Engineer: One lysine on a helix of the target, ribosomal protein L35Ae from Microsporidia, is contacted by both chains of our starting antibody Fv. What surrounds it?

The target sequence is: MQEALQNTTIPAVFVSHKRGLDVIHPERALLRINNVNNKETASKYIKNAVLFIYTNKKGETIYNNGVITRVHGNKGVVRAKFERNLCPKAIGQVVLVKLYKLENCQL

The starting Fv is: VH: QVQLQQSGPELVKPGASVKISCKASGYTITDHDMSWVKQRPGEGPEWIGRIDLEDDEISSTGKFKDKATLTADKSSNTAYIHLSSLTSEDSAVYFCARNGNEDELDYWGQGTTLTVSS VL: DIQMTQSPASLSASVGEAVTITCRLSENVDGHLAWYQQKQGKSPQLLVYRASNLAEGVPSRFSGSGSGTQFSLKINSLQPEDFGTYYCQHHDTFPFTFGGGTKLEIK

Predicted starting complex, target first:
Amino acid sequence: MQEALQNTTIPAVFVSHKRGLDVIHPERALLRINNVNNKETASKYIKNAVLFIYTNKKGETIYNNGVITRVHGNKGVVRAKFERNLCPKAIGQVVLVKLYKLENCQL
Amino acid sequence: QVQLQQSGPELVKPGASVKISCKASGYTITDHDMSWVKQRPGEGPEWIGRIDLEDDEISSTGKFKDKATLTADKSSNTAYIHLSSLTSEDSAVYFCARNGNEDELDYWGQGTTLTVSS
Amino acid sequence: DIQMTQSPASLSASVGEAVTITCRLSENVDGHLAWYQQKQGKSPQLLVYRASNLAEGVPSRFSGSGSGTQFSLKINSLQPEDFGTYYCQHHDTFPFTFGGGTKLEIK
């Protein structure tokens, strides 16, 4: 399962939640996609599906789906929205970028 | 169809303030930054700044930092520029323009003429 | 701020001719250079972004090229509707700046 996902996805890192003036926007996550370093390349991933996998307190594996919504800045970072907001403890953890797009950006 | 509809012409006196609106249709404004551009008669365009409509973060040319304030009302899908302490140098056409995914200005409003009478 | 120098400042040409307008920048913008056409009394219209990508609906007689700090817009087989003023503009890092413009007139 985990090996098959690695072969059909691109790794990214959850860097932080998006921030404004003294406000954190937990509904928006910033992702750094492996080998994506500029806004041209980042823009190609808009609408791609993303997946965050974690283990809950009961030991169950949880699949948190999301979508890349837009480019953030000019260094290759993207903004993503997930069905469940990511916990701050997830900063630095891997998010899987799927090789297909969500046609309607439905979350 | 993406469209940006700006408020009508303004005639104001020196020292006054004005607020120009830019209503977007055909997309949700939080999906894109919005830029504002000034153009004096016979001159080229001058980029004022942009607002990030998800978090209200503003980036602007230093010349306009104390002149122009960029805001938005997300519920009405409308961006605003507020210009203060007006002088004759502020007489120009003001455009809103949407930032595309690579920050190209892909859709423009029709422009709002501001005249500051002396 | 990135300084942008357009040349020529004005240009006269006949219908059917080809013209080239250039834009020189004080700094490298990683190819993020756009061209706009502005007809008298109208708002600018995007022609080209990221040096060579034609915007939607732009006729194929328009082409952009260049890299580093030097970029060009070429118009093949001029049409009567092509006269007006052309502006380059970088869309890399804030703040954005425009060139001084090139006025294209029909002979």

Analyst: That is K39, which shares the helical part of the site with E40 and S43. Nearby, R70 and R79 on strands and K18 and R28 in loops form a basic patch facing acidic heavy-chain residues. Binder residues carry H: or L:, target residues have no prefix, and numbering is sequential along each chain. All structures and binding effects here come from computed models of the complex, not from measurement.

Engineer: What does H:N101->H do in CDR-H3?

Analyst: It ranks better and enters the parent sequence, the best design so far. Both side chains lie against I46, and the flat ring may cover that hydrophobic residue more effectively than an amide. The gain comes even though H:D52 loses its salt bridge to K18 and H:D55 leaves G20.

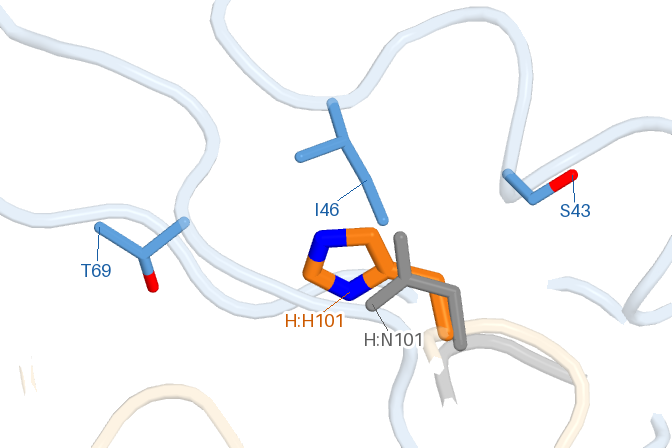
H:N101->H near S43, I46 and T69, with the old side chain gray, the new one orange and target residues blue. Only one of the repeated predictions is pictured each time, with dashes for its possible hydrogen bonds; a bond that most other predictions lack is treated as absent in the text.

Engineer: What about H:E102->T in CDR-H3 with L:H32->Y in CDR-L1?

Analyst: The pair is predicted to be beneficial, and both are kept. H:E102 hydrogen-bonds to S43, whereas threonine rests against K39. The tyrosine preserves the histidine's contact with K39, extends to E40 and hydrogen-bonds to its backbone. Together they seem to enclose the helix more closely, though neither can take the credit alone.

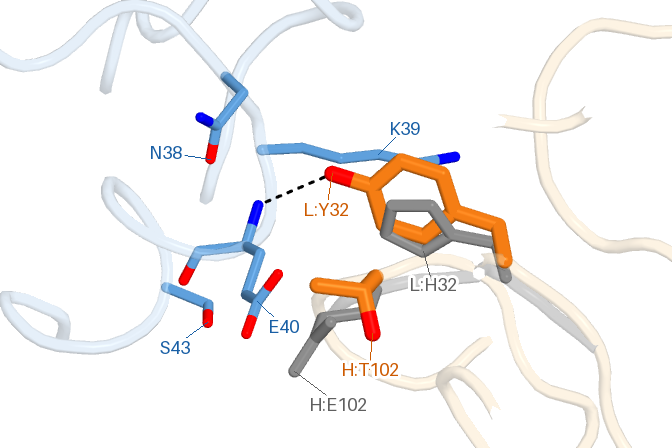
H:E102->T and L:H32->Y beside K39, E40 and S43.

Engineer: How does H:D103->Y, also in CDR-H3, fare with L:Y32->Q?

Analyst: This candidate ranks worse. The new tyrosine touches K39 and hydrogen-bonds to the G73 backbone, but gives up the aspartate's salt bridge to K39. Glutamine still meets K39 while losing E40. Either loss could be responsible.

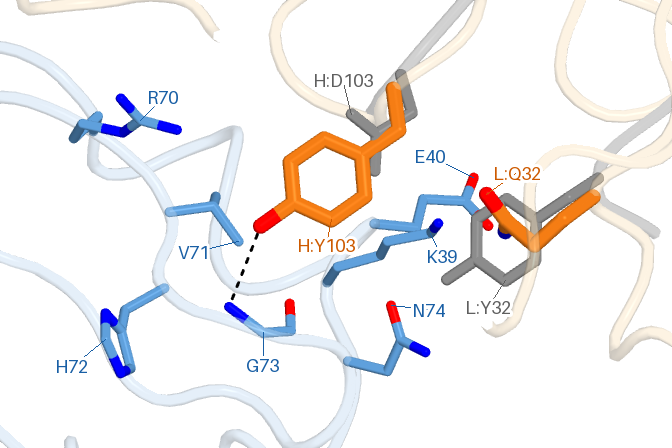
H:D103->Y and L:Y32->Q with K39, E40 and G73.

Engineer: Suppose we combine L:Y32->F with L:T93->L in CDR-L3.

Analyst: That ranks far worse, and the prediction no longer places the antibody reliably. Phenylalanine lacks the hydroxyl that presumably bonds to the E40 backbone, while leucine replaces a threonine that only grazes N74. Without a trustworthy complex, I cannot say how the new side chains sit.

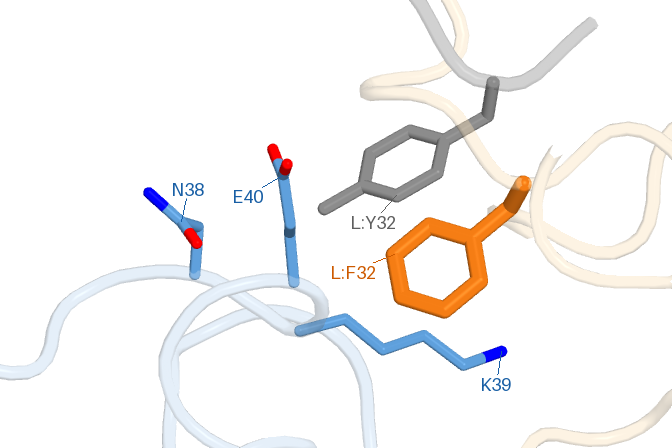
L:Y32->F with N38, K39 and E40.

Engineer: And H:D33->T in CDR-H1 together with H:D103->E?

Analyst: The prediction is deleterious. Threonine reduces the salt bridge with R70 to a hydrogen bond. Glutamate keeps the charge at H:103 but hardly reaches K39, suggesting that side-chain length matters there. A new backbone hydrogen bond from L:D92 to N74 does not compensate.

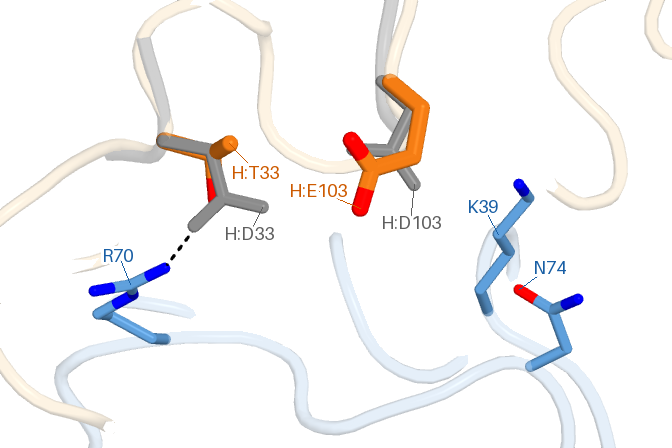
H:D33->T and H:D103->E with K39, R70 and N74.

Engineer: What happens when L:Y32->F accompanies L:D92->Y in CDR-L3?

Analyst: The candidate ranks far worse. Phenylalanine stays against K39 and E40 but loses the hydrogen bond, while L:Y92 keeps the backbone bond to K39 and adds packing. Elsewhere, H:D52 regains K18 and L:T93 settles on N74, but H:T30, H:T102 and L:R50 lose contacts, and L:D30 approaches the like-charged E40. Both phenylalanine candidates fare badly, which implicates the hydroxyl, although neither isolates it.

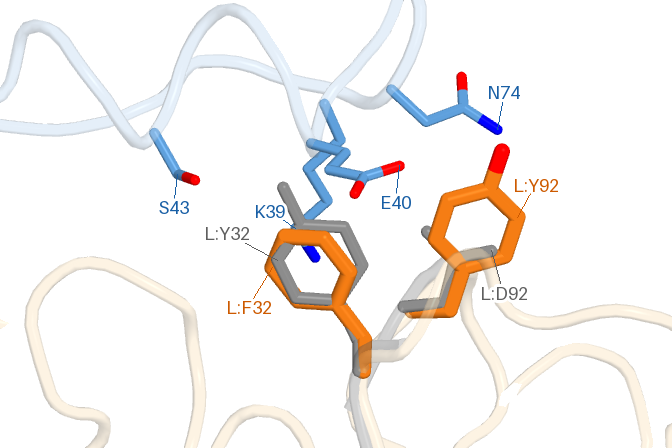
L:Y32->F and L:D92->Y near K39, E40 and N74, with the old binder laid onto the new pose.

Engineer: Where does H:T30->A in CDR-H1 with H:D55->P in CDR-H2 land?

Analyst: It ranks worse than the parent sequence. The backbone hydrogen bond from H:30 to R70 fades to a faint contact. Proline lies against H25 and forfeits the aspartate's salt bridge to K18. Both swaps remove polar links to the basic patch, a plausible reason for the drop.

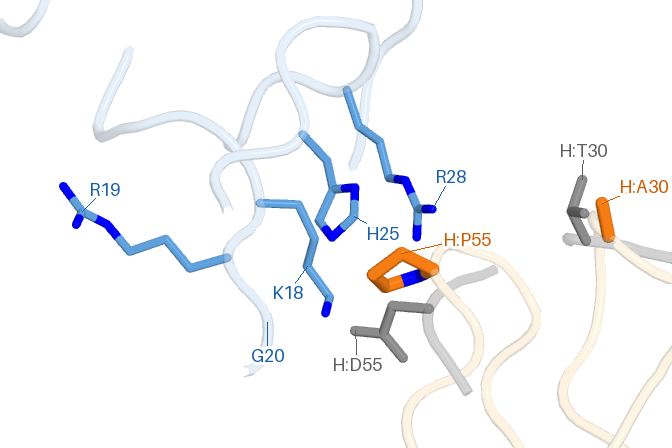
H:D55->P and H:T30->A, shown with K18, G20 and H25.

Engineer: What is the outcome for H:D33->Y plus H:H101->K?

Analyst: They are predicted to be strongly deleterious, with no dependable docking arrangement. Tyrosine removes the charge that pairs with R70, and lysine replaces the ring on I46 with a flexible cation near an already basic surface. Either could unsettle the complex.

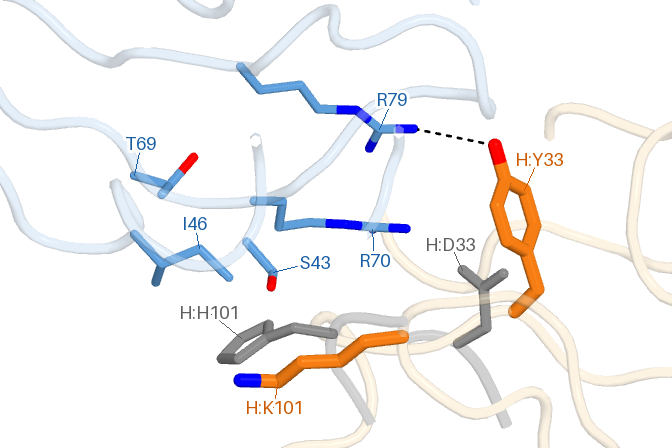
H:H101->K and H:D33->Y with I46, R70 and R79.

Engineer: And L:D92->E alone?

Analyst: It is predicted to be neutral, so the aspartate stays. Both residues hydrogen-bond to K39 through their own backbone, which probably explains why a longer side chain changes little.

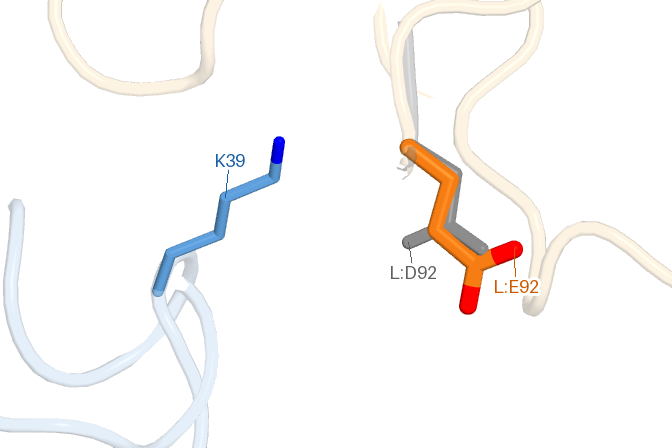
L:D92->E beside K39.

Engineer: How does H:T102->D compare?

Analyst: It ranks far worse, and the antibody's position becomes uncertain. Threonine packs against K39, and aspartate may suit that spot poorly, lacking the methyl group and bringing a carboxylate near E40. Charge alone is an incomplete explanation, since the starting design accommodates glutamate here.

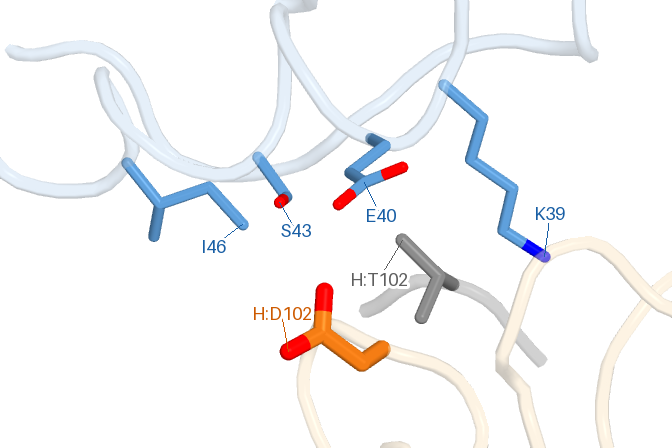
H:T102->D among K39, E40, S43 and I46.

Engineer: What does H:H101->I give?

Analyst: A strongly deleterious prediction, with no well-defined complex. Histidine's partner is I46, yet a more hydrophobic side chain does not help. Asparagine and histidine both have flat, polar ends and no branch next to the backbone, so shape or polarity may be what this position requires.

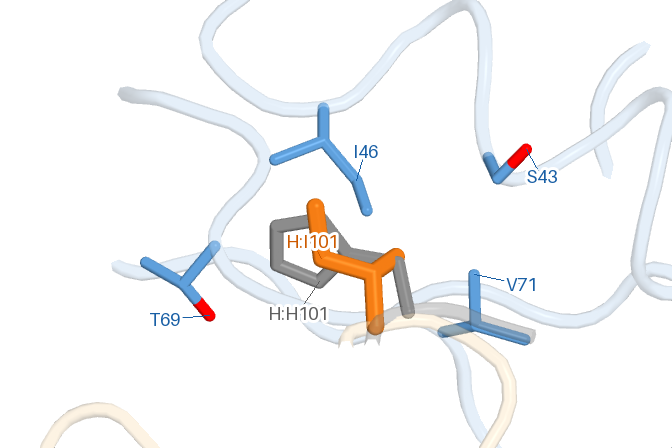
H:H101->I near S43, I46, T69 and V71.

Engineer: Take H:D31->Y in CDR-H1 with L:R50->Y in CDR-L2.

Analyst: This ranks better and becomes the parent sequence. H:D31 only brushes T69 and R70, whereas tyrosine lies against T69 and the C-terminal L107. L:Y50 keeps the arginine's packing on E40 without its salt bridge. Added aromatic surface may outweigh that lost charge pair, but the two contributions are not separated.

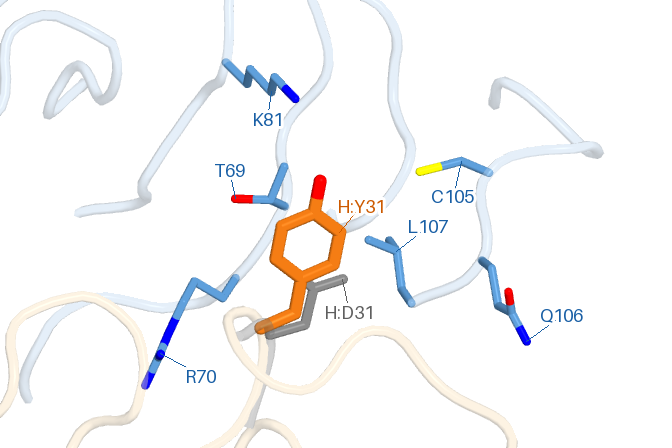
H:D31->Y with T69, R70 and L107.

Engineer: What if CDR-H2 gets H:D52->E and H:D55->E?

Analyst: That combination ranks worse. H:E52 retains the salt bridges to R70 and R79, but H:E55 leaves K18 for G20 and H25, hydrogen-bonding to the histidine. The lost charge pair is the visible cost, though the longer residue at H:52 may contribute.

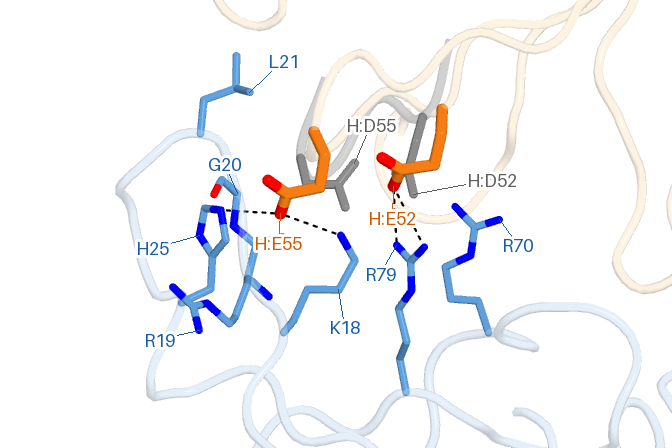
H:D55->E and H:D52->E with K18, G20, H25, R70 and R79.

Engineer: Does H:M34->L in CDR-H1 change anything?

Analyst: It ranks about the same and is not carried forward. Neither residue makes a lasting target contact, and one hydrophobic side chain apparently stands in for the other.

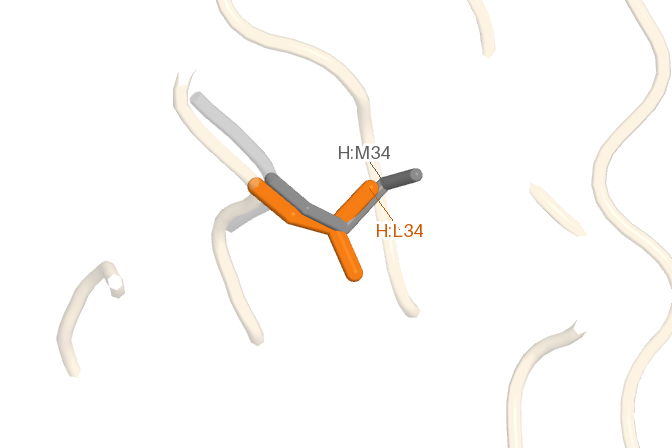
H:M34->L, with no target residue close enough to be drawn.

Engineer: What about H:D33->Y paired with L:D92->M?

Analyst: The pair is predicted to be deleterious. Methionine keeps the backbone bond to K39, but tyrosine only skims R70 and R79, losing the salt bridge. H:E54 picks up R70, while H:D55 stops packing on K18. I suspect the missing charge at H:33, although methionine is not cleared.

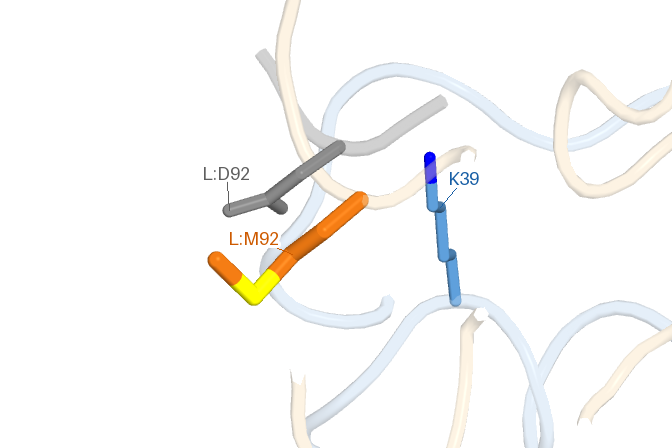
L:D92->M beside K39.

Engineer: And H:H32->W in CDR-H1 with H:D55->E?

Analyst: It ranks worse. Tryptophan loses the histidine's hydrogen bond to the L107 backbone and makes only glancing contact with R70 and L107. H:T30 also loses its bond to R70, and H:Y31 comes off T69. Here H:E55 forms salt bridges with both K18 and R79, so a bulky ring disturbing CDR-H1 looks the likelier cause.

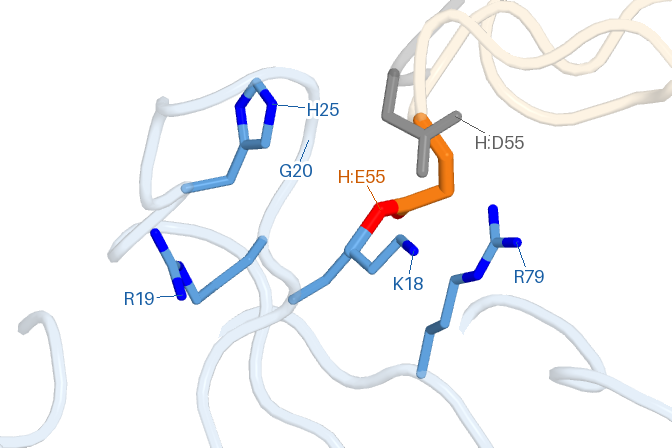
H:D55->E with K18, H25 and R79.

Engineer: Which design comes out best overall?

Analyst: The one carrying H:D31->Y, H:N101->H, H:E102->T, L:H32->Y and L:R50->Y. It ranks far better than the start and has a confidently predicted interface, although real binding is unknown.

Its sequence is: VH: QVQLQQSGPELVKPGASVKISCKASGYTITYHDMSWVKQRPGEGPEWIGRIDLEDDEISSTGKFKDKATLTADKSSNTAYIHLSSLTSEDSAVYFCARNGHTDELDYWGQGTTLTVSS VL: DIQMTQSPASLSASVGEAVTITCRLSENVDGYLAWYQQKQGKSPQLLVYYASNLAEGVPSRFSGSGSGTQFSLKINSLQPEDFGTYYCQHHDTFPFTFGGGTKLEIK

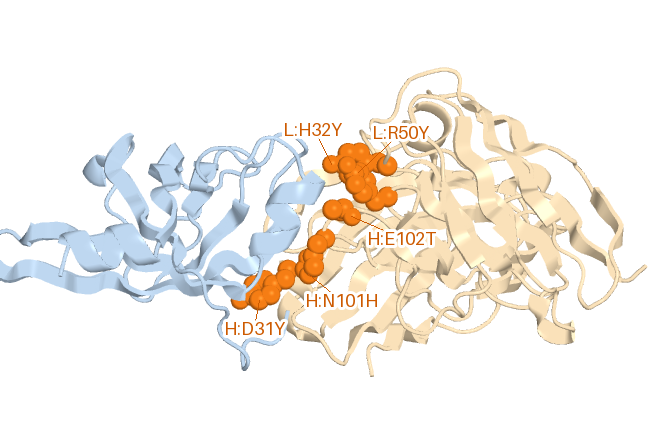
The whole final complex, with the target pale blue, the binder pale orange and side chains that differ from the start as orange spheres.

Engineer: So what does this target want from a binder?

Analyst: The predictions favor acidic residues across the basic patch: H:D33 and H:D52 at R70, H:D52 and H:E54 at R79, H:E54 at R28, and H:D55 at K18. Beside them, H:Y31 covers T69 and L107, while H:T28 and H:H32 hydrogen-bond to the backbone of the target's C-terminal tail.

At the helix, they favor enclosing K39 with the short acid H:D103, the small neutral H:T102, and backbone bonds from L:H91 and L:D92. Tyrosines suit E40, with L:Y32 supplying both a ring and a hydrogen bond, and histidine at H:101 suits I46.

The clearest swaps to avoid are isoleucine at H:101 and aspartate at H:102, each strongly deleterious in prediction on its own. Evidence from paired swaps also argues against removing the L:Y32 hydroxyl, enlarging H:H32, neutralizing H:D33, H:D55 or H:D103, and lengthening the aspartates at H:52, H:55 or H:103.